# A nanobody against an Imm33-like domain

A loop proline marked the binding site on the target, an Imm33-like domain-containing protein from the Bacteroidota/Chlorobiota group. Nearby, strands and loops presented a mixture of aromatic, aliphatic and charged side chains to the binder, a nanobody.

Target sequence: MNQEIKISRSDLIAKCDQYLNGEIKEKDFENYAWNLITEEHIDWEDDVISDIIYQWDSPEINFPITKQNIRLWKHQLETDEDLLVDYNLWNVHIDRQKKICEKYESKWNPINKKLKVGIGSDLNADPIHGLRHPEEKGITGWYIWTGEYSESEDFFQPMCAEHLLQIRPELIKYFGLDVGYRFLIDKKEYEDVWFDEKLITTE

Starting nanobody: QWQLVESGGGLVQAGGSLRLSCTASGFDVSEYLMGWYRQTAGNEREWVAFINTPRNTLYADSVKGRFTISRDNAKNTVYLQMNSLKPEDTAVYYCAAEYSPTPRFSWGQGTPVTVSS

The predicted pose of the binder on its target:
Amino acid sequence: MNQEIKISRSDLIAKCDQYLNGEIKEKDFENYAWNLITEEHIDWEDDVISDIIYQWDSPEINFPITKQNIRLWKHQLETDEDLLVDYNLWNVHIDRQKKICEKYESKWNPINKKLKVGIGSDLNADPIHGLRHPEEKGITGWYIWTGEYSESEDFFQPMCAEHLLQIRPELIKYFGLDVGYRFLIDKKEYEDVWFDEKLITTE
Amino acid sequence: QWQLVESGGGLVQAGGSLRLSCTASGFDVSEYLMGWYRQTAGNEREWVAFINTPRNTLYADSVKGRFTISRDNAKNTVYLQMNSLKPEDTAVYYCAAEYSPTPRFSWGQGTPVTVSS
């Protein structure tokens, strides 16, 4: 009869907190996972625990060990909601882009995720504005902001579009809308998307 | 030359109502995102409401259910109907129009609203 070591969600959450508080480093986290995987008699209280531990052991083929991803794994342990894919994989959002384009009768015109979007304010506020100018070298044409617009030449700061996976992945579904489209959304249920031909005429 | 002229502000008792007007010249209000903001001394402007083409409206949580934004295209005028006014609604109210090809607003001069307790 083998004696088993039980590993609970609380055990993993405590490890997440140690990392987030700066008490341990990424390598300590990988060692923790390796030590558990090599134990002969581990009882994983559920499959979410074991799935997460195997990911932590092999970040090079899964998701990197970062403060953001550790917060997402902690969230999954607390709620069962898996947000890792949505926050780390651009191509998951392509189907959402096509659905938005169908809903608002735009052709699907995706951006190169490595090109720049303009970010003009704290994207955690409501409402969020977006508009798409014609693409220029290195720039998608997308400009996103909240609150009061400023004419200051440094109001918009460049960011690679794929970095929004780390910040506001729910915006990525709009980035398939054709040049000349605009949106206005909030964090609840408000969604307004329209074509503005004035964006195509440069003056 | 784009111009926005606000009117309709004044002094009102708590629980009362006011209707603000914003008349535009130089452009058609029907073609742009139009909005209202407000500002108290020493603070940043606070968004209040937007009206978009095709007549979709959005409100800040603090005014939802009490304020209504509307548009009369024939008069080239945007309205803010403010009901059940509270002392915290005291501010200078600004009409704004966002226009292309850049994301910027044209602003009016503001109309002061004072809500007494």
């Amino acid at each position: 009869m083998n004696q088993e070591i039980k590993i609970s969600r609380s055990d993993l959450i405590a490890k997440c907190d140690q990392y987030l508080n700066g008490e341990i480093k990424e390598k300590d986290f990988e060692n923790y996972a390796w030590n558990l995987i090599t134990e002969e008699h581990i009882d994983w209280e559920d499959d979410v625990i074991s799935d997460i531990i195997y990911q932590w052991d092999s970040p090079e083929i899964n998701f990197p060990i970062t403060k953001q991803n550790i917060r997402l794994w902690k969230h999954q342990l607390e709620t069962d909601e898996d947000l890792l894919v949505d926050y780390n994989l651009w191509n998951v959002h392509i189907d959402r882009q096509k659905k938005i384009c169908e809903k608002y009768e735009s052709k699907w015109n995706p951006i190169n995720k490595k090109l720049k979007v303009g970010i003009g304010s704290d994207l955690n506020a409501d409402p969020i504005h977006g508009l798409r100018h014609p693409e220029e070298k290195g720039i998608t044409g997308w400009y996103i902001w909240t609150g009061e617009y400023s004419e200051s030449e440094d109001f918009f700061q460049p960011m690679c579009a794929e970095h929004l996976l780390q910040i506001r992945p729910e915006l990525i579904k709009y980035f398939g809308l054709d040049v000349g489209y605009r949106f206005l959304i909030d964090k609840k249920e408000y969604e307004d998307v329209w074509f503005d031909e004035k964006l195509i005429t440069t003056e | 030359q784009w111009q926005l002229v606000e009117s309709g502000g004044g002094l009102v008792q708590a629980g009362g109502s006011l209707r603000l007007s914003c008349t535009a010249s130089g452009f058609d209000v029907s073609e742009y995102l139009m909005g209202w903001y407000r500002q108290t001394a020493g603070n940043e402007r606070e968004w209040v409401a937007f009206i978009n083409t095709p007549r979709n409206t959005l409100y800040a949580d603090s005014v939802k259910g009490r304020f209504t934004i509307s548009r009369d295209n024939a008069k080239n005028t945007v309205y803010l109907q403010m009901n059940s006014l509270k002392p915290e609604d005291t501010a200078v109210y600004y009409c704004a129009a966002e226009y292309s090809p850049t994301p910027r607003f044209s602003w009016g001069q503001g109309t002061p609203v004072t809500v007494s307790s």

All structures and binding effects described here were computed, and only experiments could confirm them. Residues are numbered sequentially along each chain, not by an antibody scheme.

## CDR3 and the flank of CDR2

The T57I, E98D mutant was predicted to be a better binder than the starting design. Binder position 57 only grazed the target's Y190 with either side chain. In CDR3, the shorter D98 kept the salt bridge to target R182, but left W145 and lay near the like charge of D196. Binder W47 gained a hydrogen bond to the target's D126 backbone, while binder N56 and S100 lost theirs to target D192 and D196. These mixed changes did not explain the gain. Both replacements were carried forward.

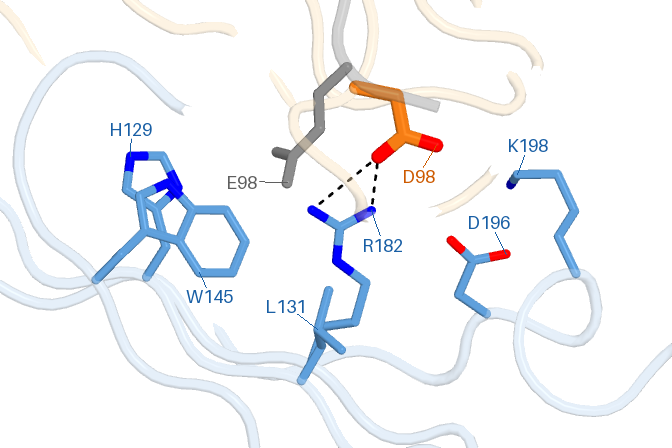
E98D near target W145, R182 and D196, with the old side chain gray, the new one orange and target residues blue. In every panel, a dashed line is a polar contact in that particular model; the text follows the consensus of the predictions, so the two can differ.

With N56R, Y99M and P101M, modelled binding outperformed that of the best design so far. In CDR2, N56 had rested against target D192; R56 added a salt bridge to it and a hydrogen bond to the E191 backbone. Binder Y99 had contacted target W145, Y149 and R182, whereas M99 lay against E148 and Y149. Binder position 101 moved from target L131, H133 and Y149 to the helical K198 and L199. The new charge pair may have helped, but its effect was not isolated. All three replacements were kept.

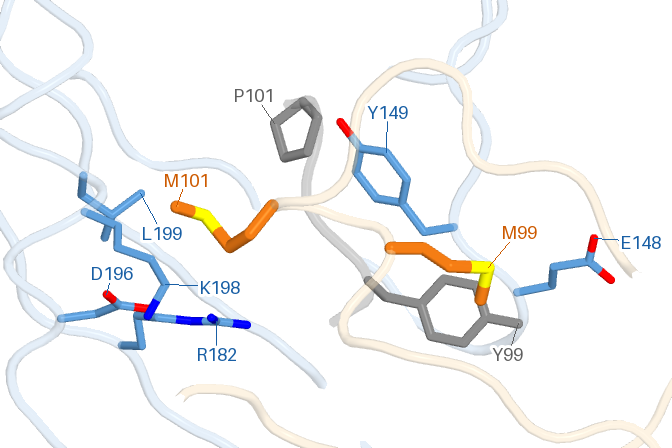
P101M and Y99M near target E148, Y149, K198 and L199, with the old binder laid onto the new pose.

Together, M99N, M101S and T102G made predicted binding much weaker. The binder's methionines had covered target E148, Y149, K198 and L199, while its T102 had brushed target E151. The mutant could not be placed reliably, so its contacts were unknown. Less nonpolar surface and a more flexible CDR3 were both possible causes, and the replacements were dropped.

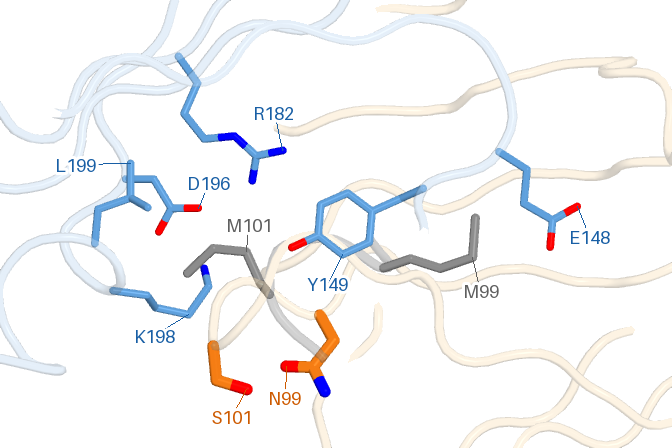
M101S and M99N on the earlier design's pose, near target E148, Y149, K198 and L199.

The R56N, M101D, T102G mutant was computed to be a far worse binder than the best design so far, with no dependable binding geometry. It removed the arginine paired with target D192 and put a carboxylate where methionine had met target K198 and L199. It also shared G102 with the preceding mutant, which made glycine a suspect without establishing its role. It was set aside.

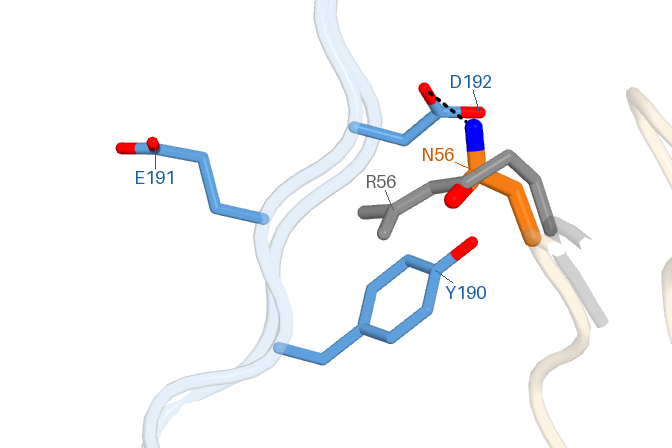
R56N beside target Y190, E191 and D192.

## CDR2 and CDR3 across the target's strands

With F50I and D98E, predicted binding fell far below that of the best design so far, and the complex was too uncertain to interpret. The binder's F50 ring had spanned target P127, H129 and L184, a patch that a smaller, branched isoleucine might cover poorly. Binder D98 had paired with target R182, but so had glutamate in the starting design. Suspicion therefore fell more on F50I. Neither replacement was kept.

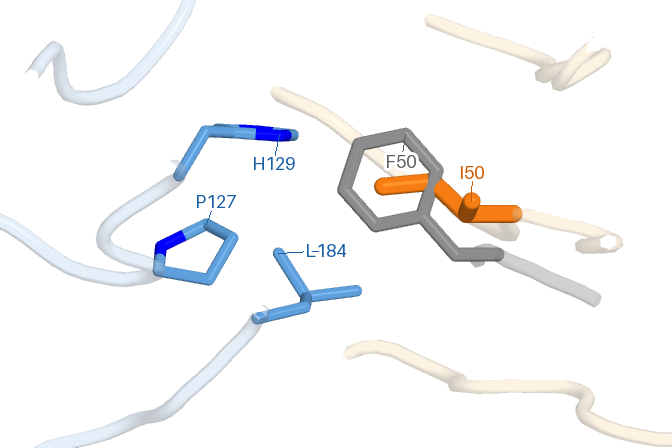
F50I beside target P127, H129 and L184.

Combining N52I, M101Q and R104K made computed binding much weaker. Binder N52 had hydrogen-bonded to target D192 and leaned on W194, and an isoleucine side chain cannot form that bond. Glutamine made binder position 101 more polar, while R104 had held target E151 through a backbone hydrogen bond. Without a trustworthy structure the effects could not be separated, and the mutant was discarded.

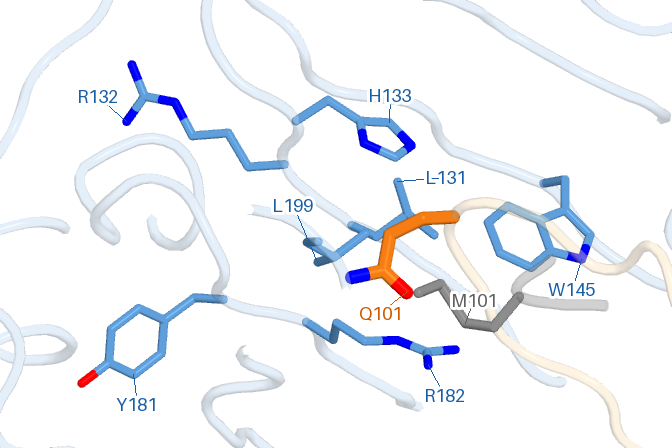
M101Q on the earlier design's pose, near target L131, H133, W145 and L199.

The N52F, M99W mutant was predicted to bind far worse than the best design so far. One large ring replaced the amide that had bonded to target D192, and another replaced the flexible methionine beside target E148 and Y149. Lost polar pairing or crowding could have been responsible, but no reliable arrangement emerged. Both replacements were dropped.

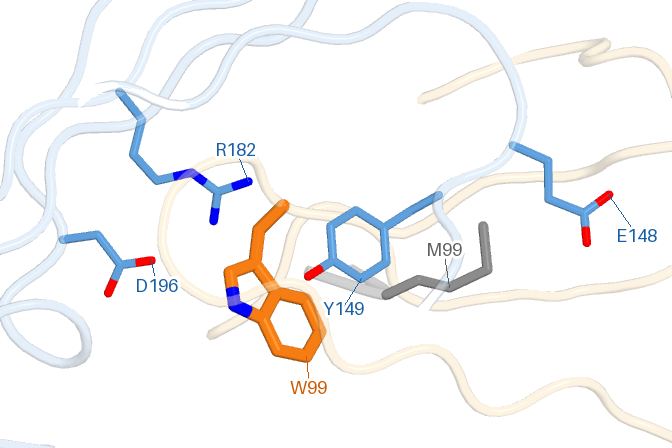
M99W on the earlier design's pose, near target E148, Y149, R182 and D196.

With F50Y and S100R, modelled binding greatly underperformed that of the best design so far, and the nanobody's placement was uncertain. The binder's small S100 had fitted against target W145 and Y149 while hydrogen-bonding to R182. Arginine there would probably crowd the rings and repel R182. Tyrosine at binder position 50 also added a hydroxyl to a largely nonpolar contact. Neither was retained.

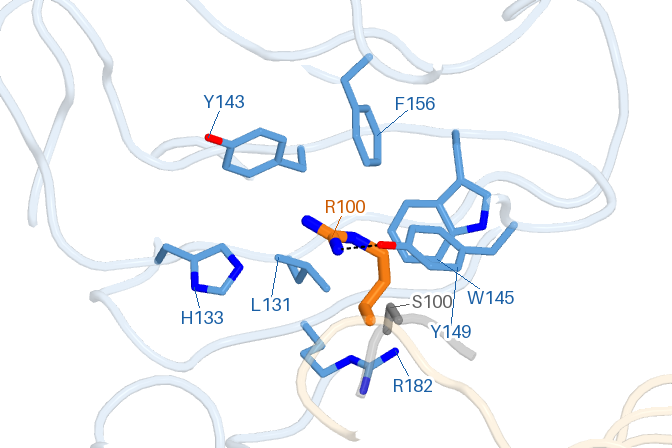
S100R among target W145, Y149, F156 and R182.

The pair R56Y and S100Q made predicted binding much weaker. Tyrosine could not reproduce the salt bridge to target D192, and glutamine was perhaps too long for the space serine had occupied by target W145. The mutant gave no credible complex and was dropped. Both enlargements of binder S100 had thus fared badly, although each came with another replacement.

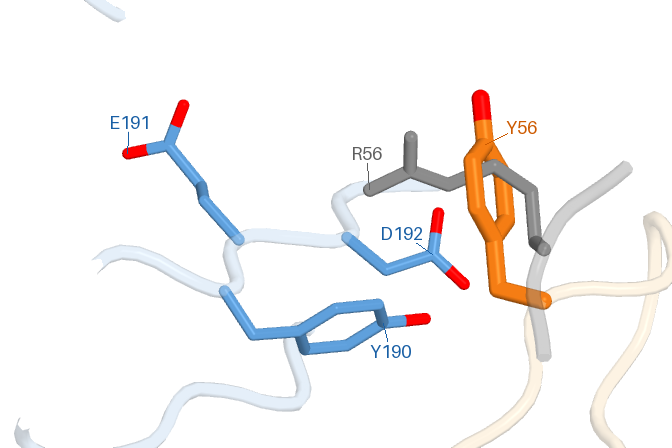
R56Y beside target Y190, E191 and D192.

## The target's aromatic and aliphatic patches

The M101P mutant was predicted to be about as good a binder as the best design so far. Methionine had reached target K198 and L199; proline instead nestled among target L131, W145, Y149 and F156, with a backbone hydrogen bond to H133. Binder F105 gained contact with target Y149 and E151, while binder M99 and S100 withdrew from Y149, and M99 from target E148 too. CDR3 apparently traded one set of contacts for another of similar worth. M101 stayed in place.

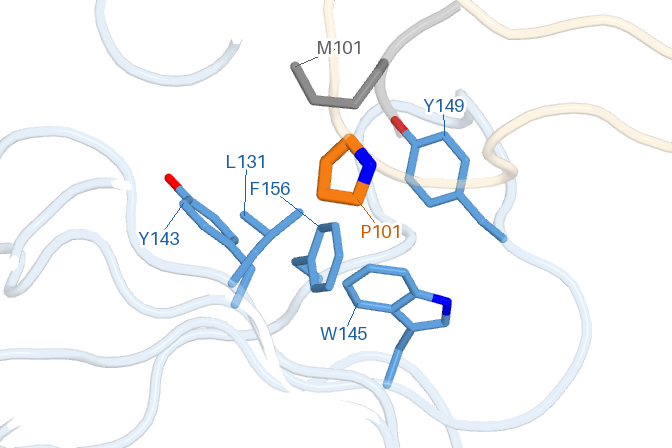
M101P near target L131, W145, Y149 and F156, with the old binder laid onto the new pose.

With L58M and D98S, computed binding fell far short of the best design so far. Binder L58 had lain against target P127, L184 and Y190, and binder D98 had paired with target R182. Serine removed that charge, while methionine changed the shape of the nonpolar contact. Either could have mattered, and no dependable structure was available to distinguish them. Both were rejected.

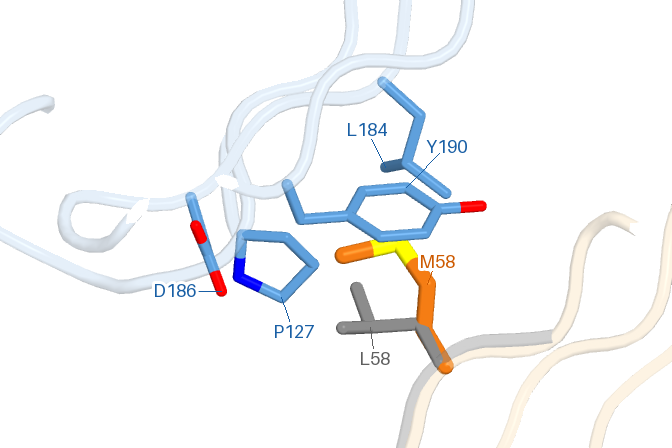
L58M on the earlier design's pose, near target P127, L184, D186 and Y190.

M99F alone made predicted binding much weaker, leaving the binding mode unresolved. Methionine may have adapted to target E148 and Y149 more easily than a rigid ring could. Yet tyrosine had been accommodated here in the starting design, so ring size alone did not explain the result. M99 was retained.

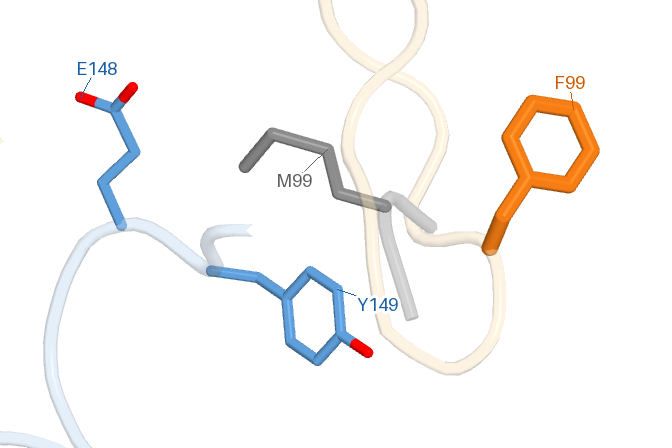
M99F on the earlier design's pose, beside target E148 and Y149.

## CDR2 beside target Y190, D192 and W194

The N52L, R104H mutant was computed to be a far worse binder than the best design so far and could not be positioned with confidence. Leucine resembles asparagine in size but lacks the amide that had bonded to target D192. Histidine might also have disturbed the backbone bond between binder position 104 and target E151. Like the other mutants with a nonpolar residue 52, this one was dropped.

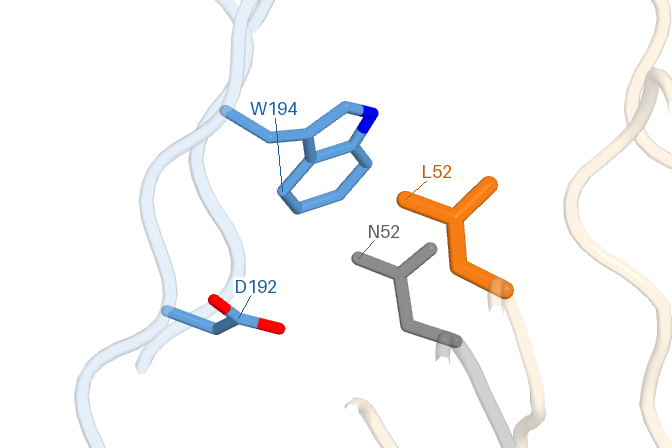
N52L beside target D192 and W194.

With N52R alone, predicted binding far outperformed that of the best design so far. Arginine preserved the contact with target W194 and replaced the hydrogen bond to D192 with a salt bridge. Its long chain and positive tip probably suited a site where an aromatic ring adjoined a carboxylate. The gain came despite the loss of the backbone bond between binder R104 and target E151. R52 was carried forward.

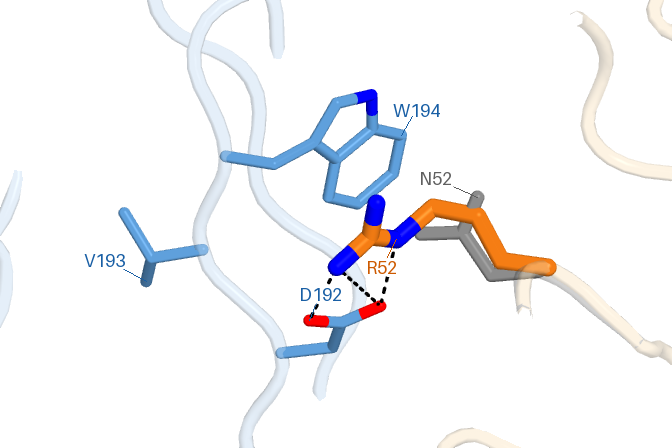
N52R beside target D192, V193 and W194.

L58F made modelled binding much weaker. Both side chains touched target P127 and Y190, but phenylalanine lost L184 and met the acidic D186 instead. Binder W47 also came against target D126. Exchanging an aliphatic neighbour for a charged one was plausibly a poor trade for a nonpolar ring, and L58 was kept.

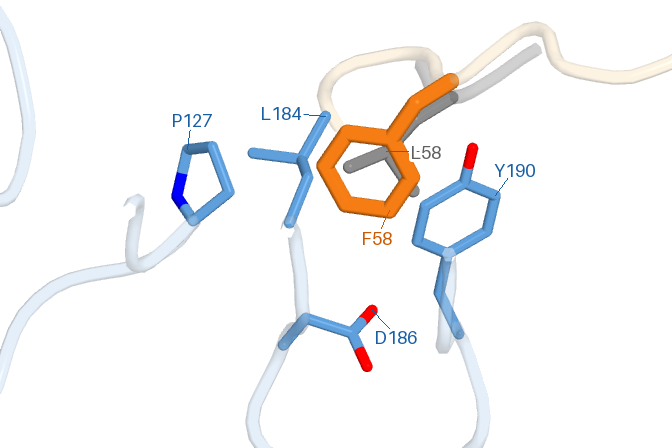
L58F among target P127, L184, D186 and Y190.

The R56N, M101P mutant was predicted to be a better binder than the best design so far. Binder N56 offered target D192 a hydrogen bond in place of a salt bridge. Binder P101 left target K198 and L199 for L131, W145, Y149 and F156, with a backbone bond to H133. Binder F105 settled against target Y149 and E151, and binder R45 against target E148, which lost a hydrogen bond to binder W107. Since M101P alone had earlier been neutral, a second arginine at D192 may have become unhelpful once R52 was present, although this was not tested separately. Both replacements were kept.

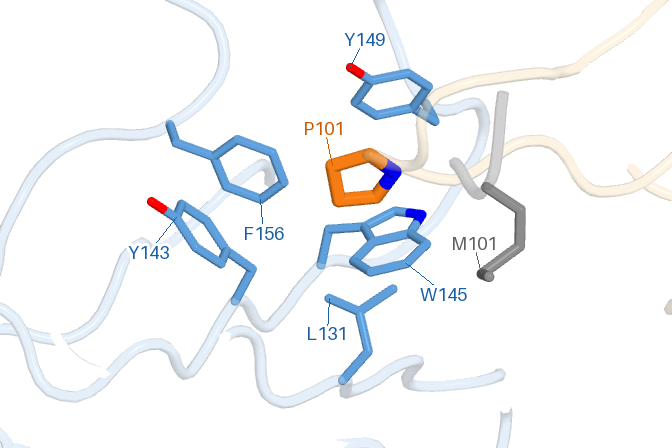
M101P among target L131, Y143, W145, Y149 and F156, with the old binder laid onto the new pose.

## The interface as a whole

The best design overall differed from the start by N52R, T57I, E98D and Y99M, and was predicted to bind far better, in a confidently modelled complex.

Final nanobody: QWQLVESGGGLVQAGGSLRLSCTASGFDVSEYLMGWYRQTAGNEREWVAFIRTPRNILYADSVKGRFTISRDNAKNTVYLQMNSLKPEDTAVYYCAADMSPTPRFSWGQGTPVTVSS

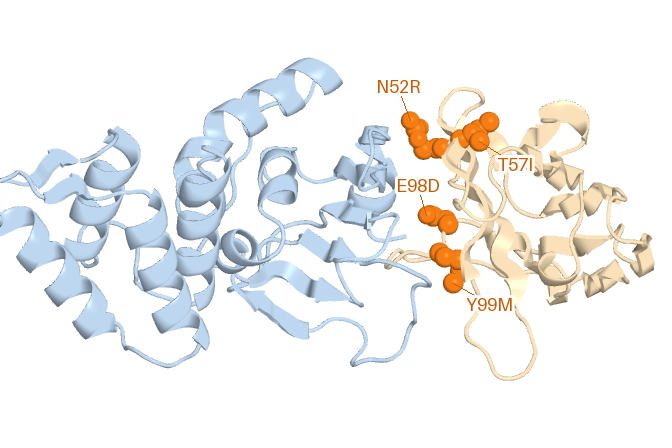
The final complex, with the target pale blue, the binder pale orange and side chains that differ from the start as orange spheres.

In CDR2, the predictions most clearly favored arginine at position 52, against target D192 and W194, accompanied by a neutral hydrogen-bonding asparagine at 56. They favored phenylalanine at 50 and leucine at 58 over target P127 and L184. In CDR3, they favored an acid at 98 for target R182, methionine at 99, a small serine at 100 beside target W145, and proline at 101 in the target's aromatic cluster, although methionine had done comparably through other contacts. Binder F105 covered target Y149, and framework R45 and D61 paired with target E148 and K188.

The clearest things to avoid were phenylalanines at binder positions 58 and 99, each predicted to be harmful alone. With less certainty, because they appeared only in combinations, the predictions also disfavored nonpolar residues at 52, replacement of F50, loss of the charge at 98, long side chains at 100 and glycine at 102.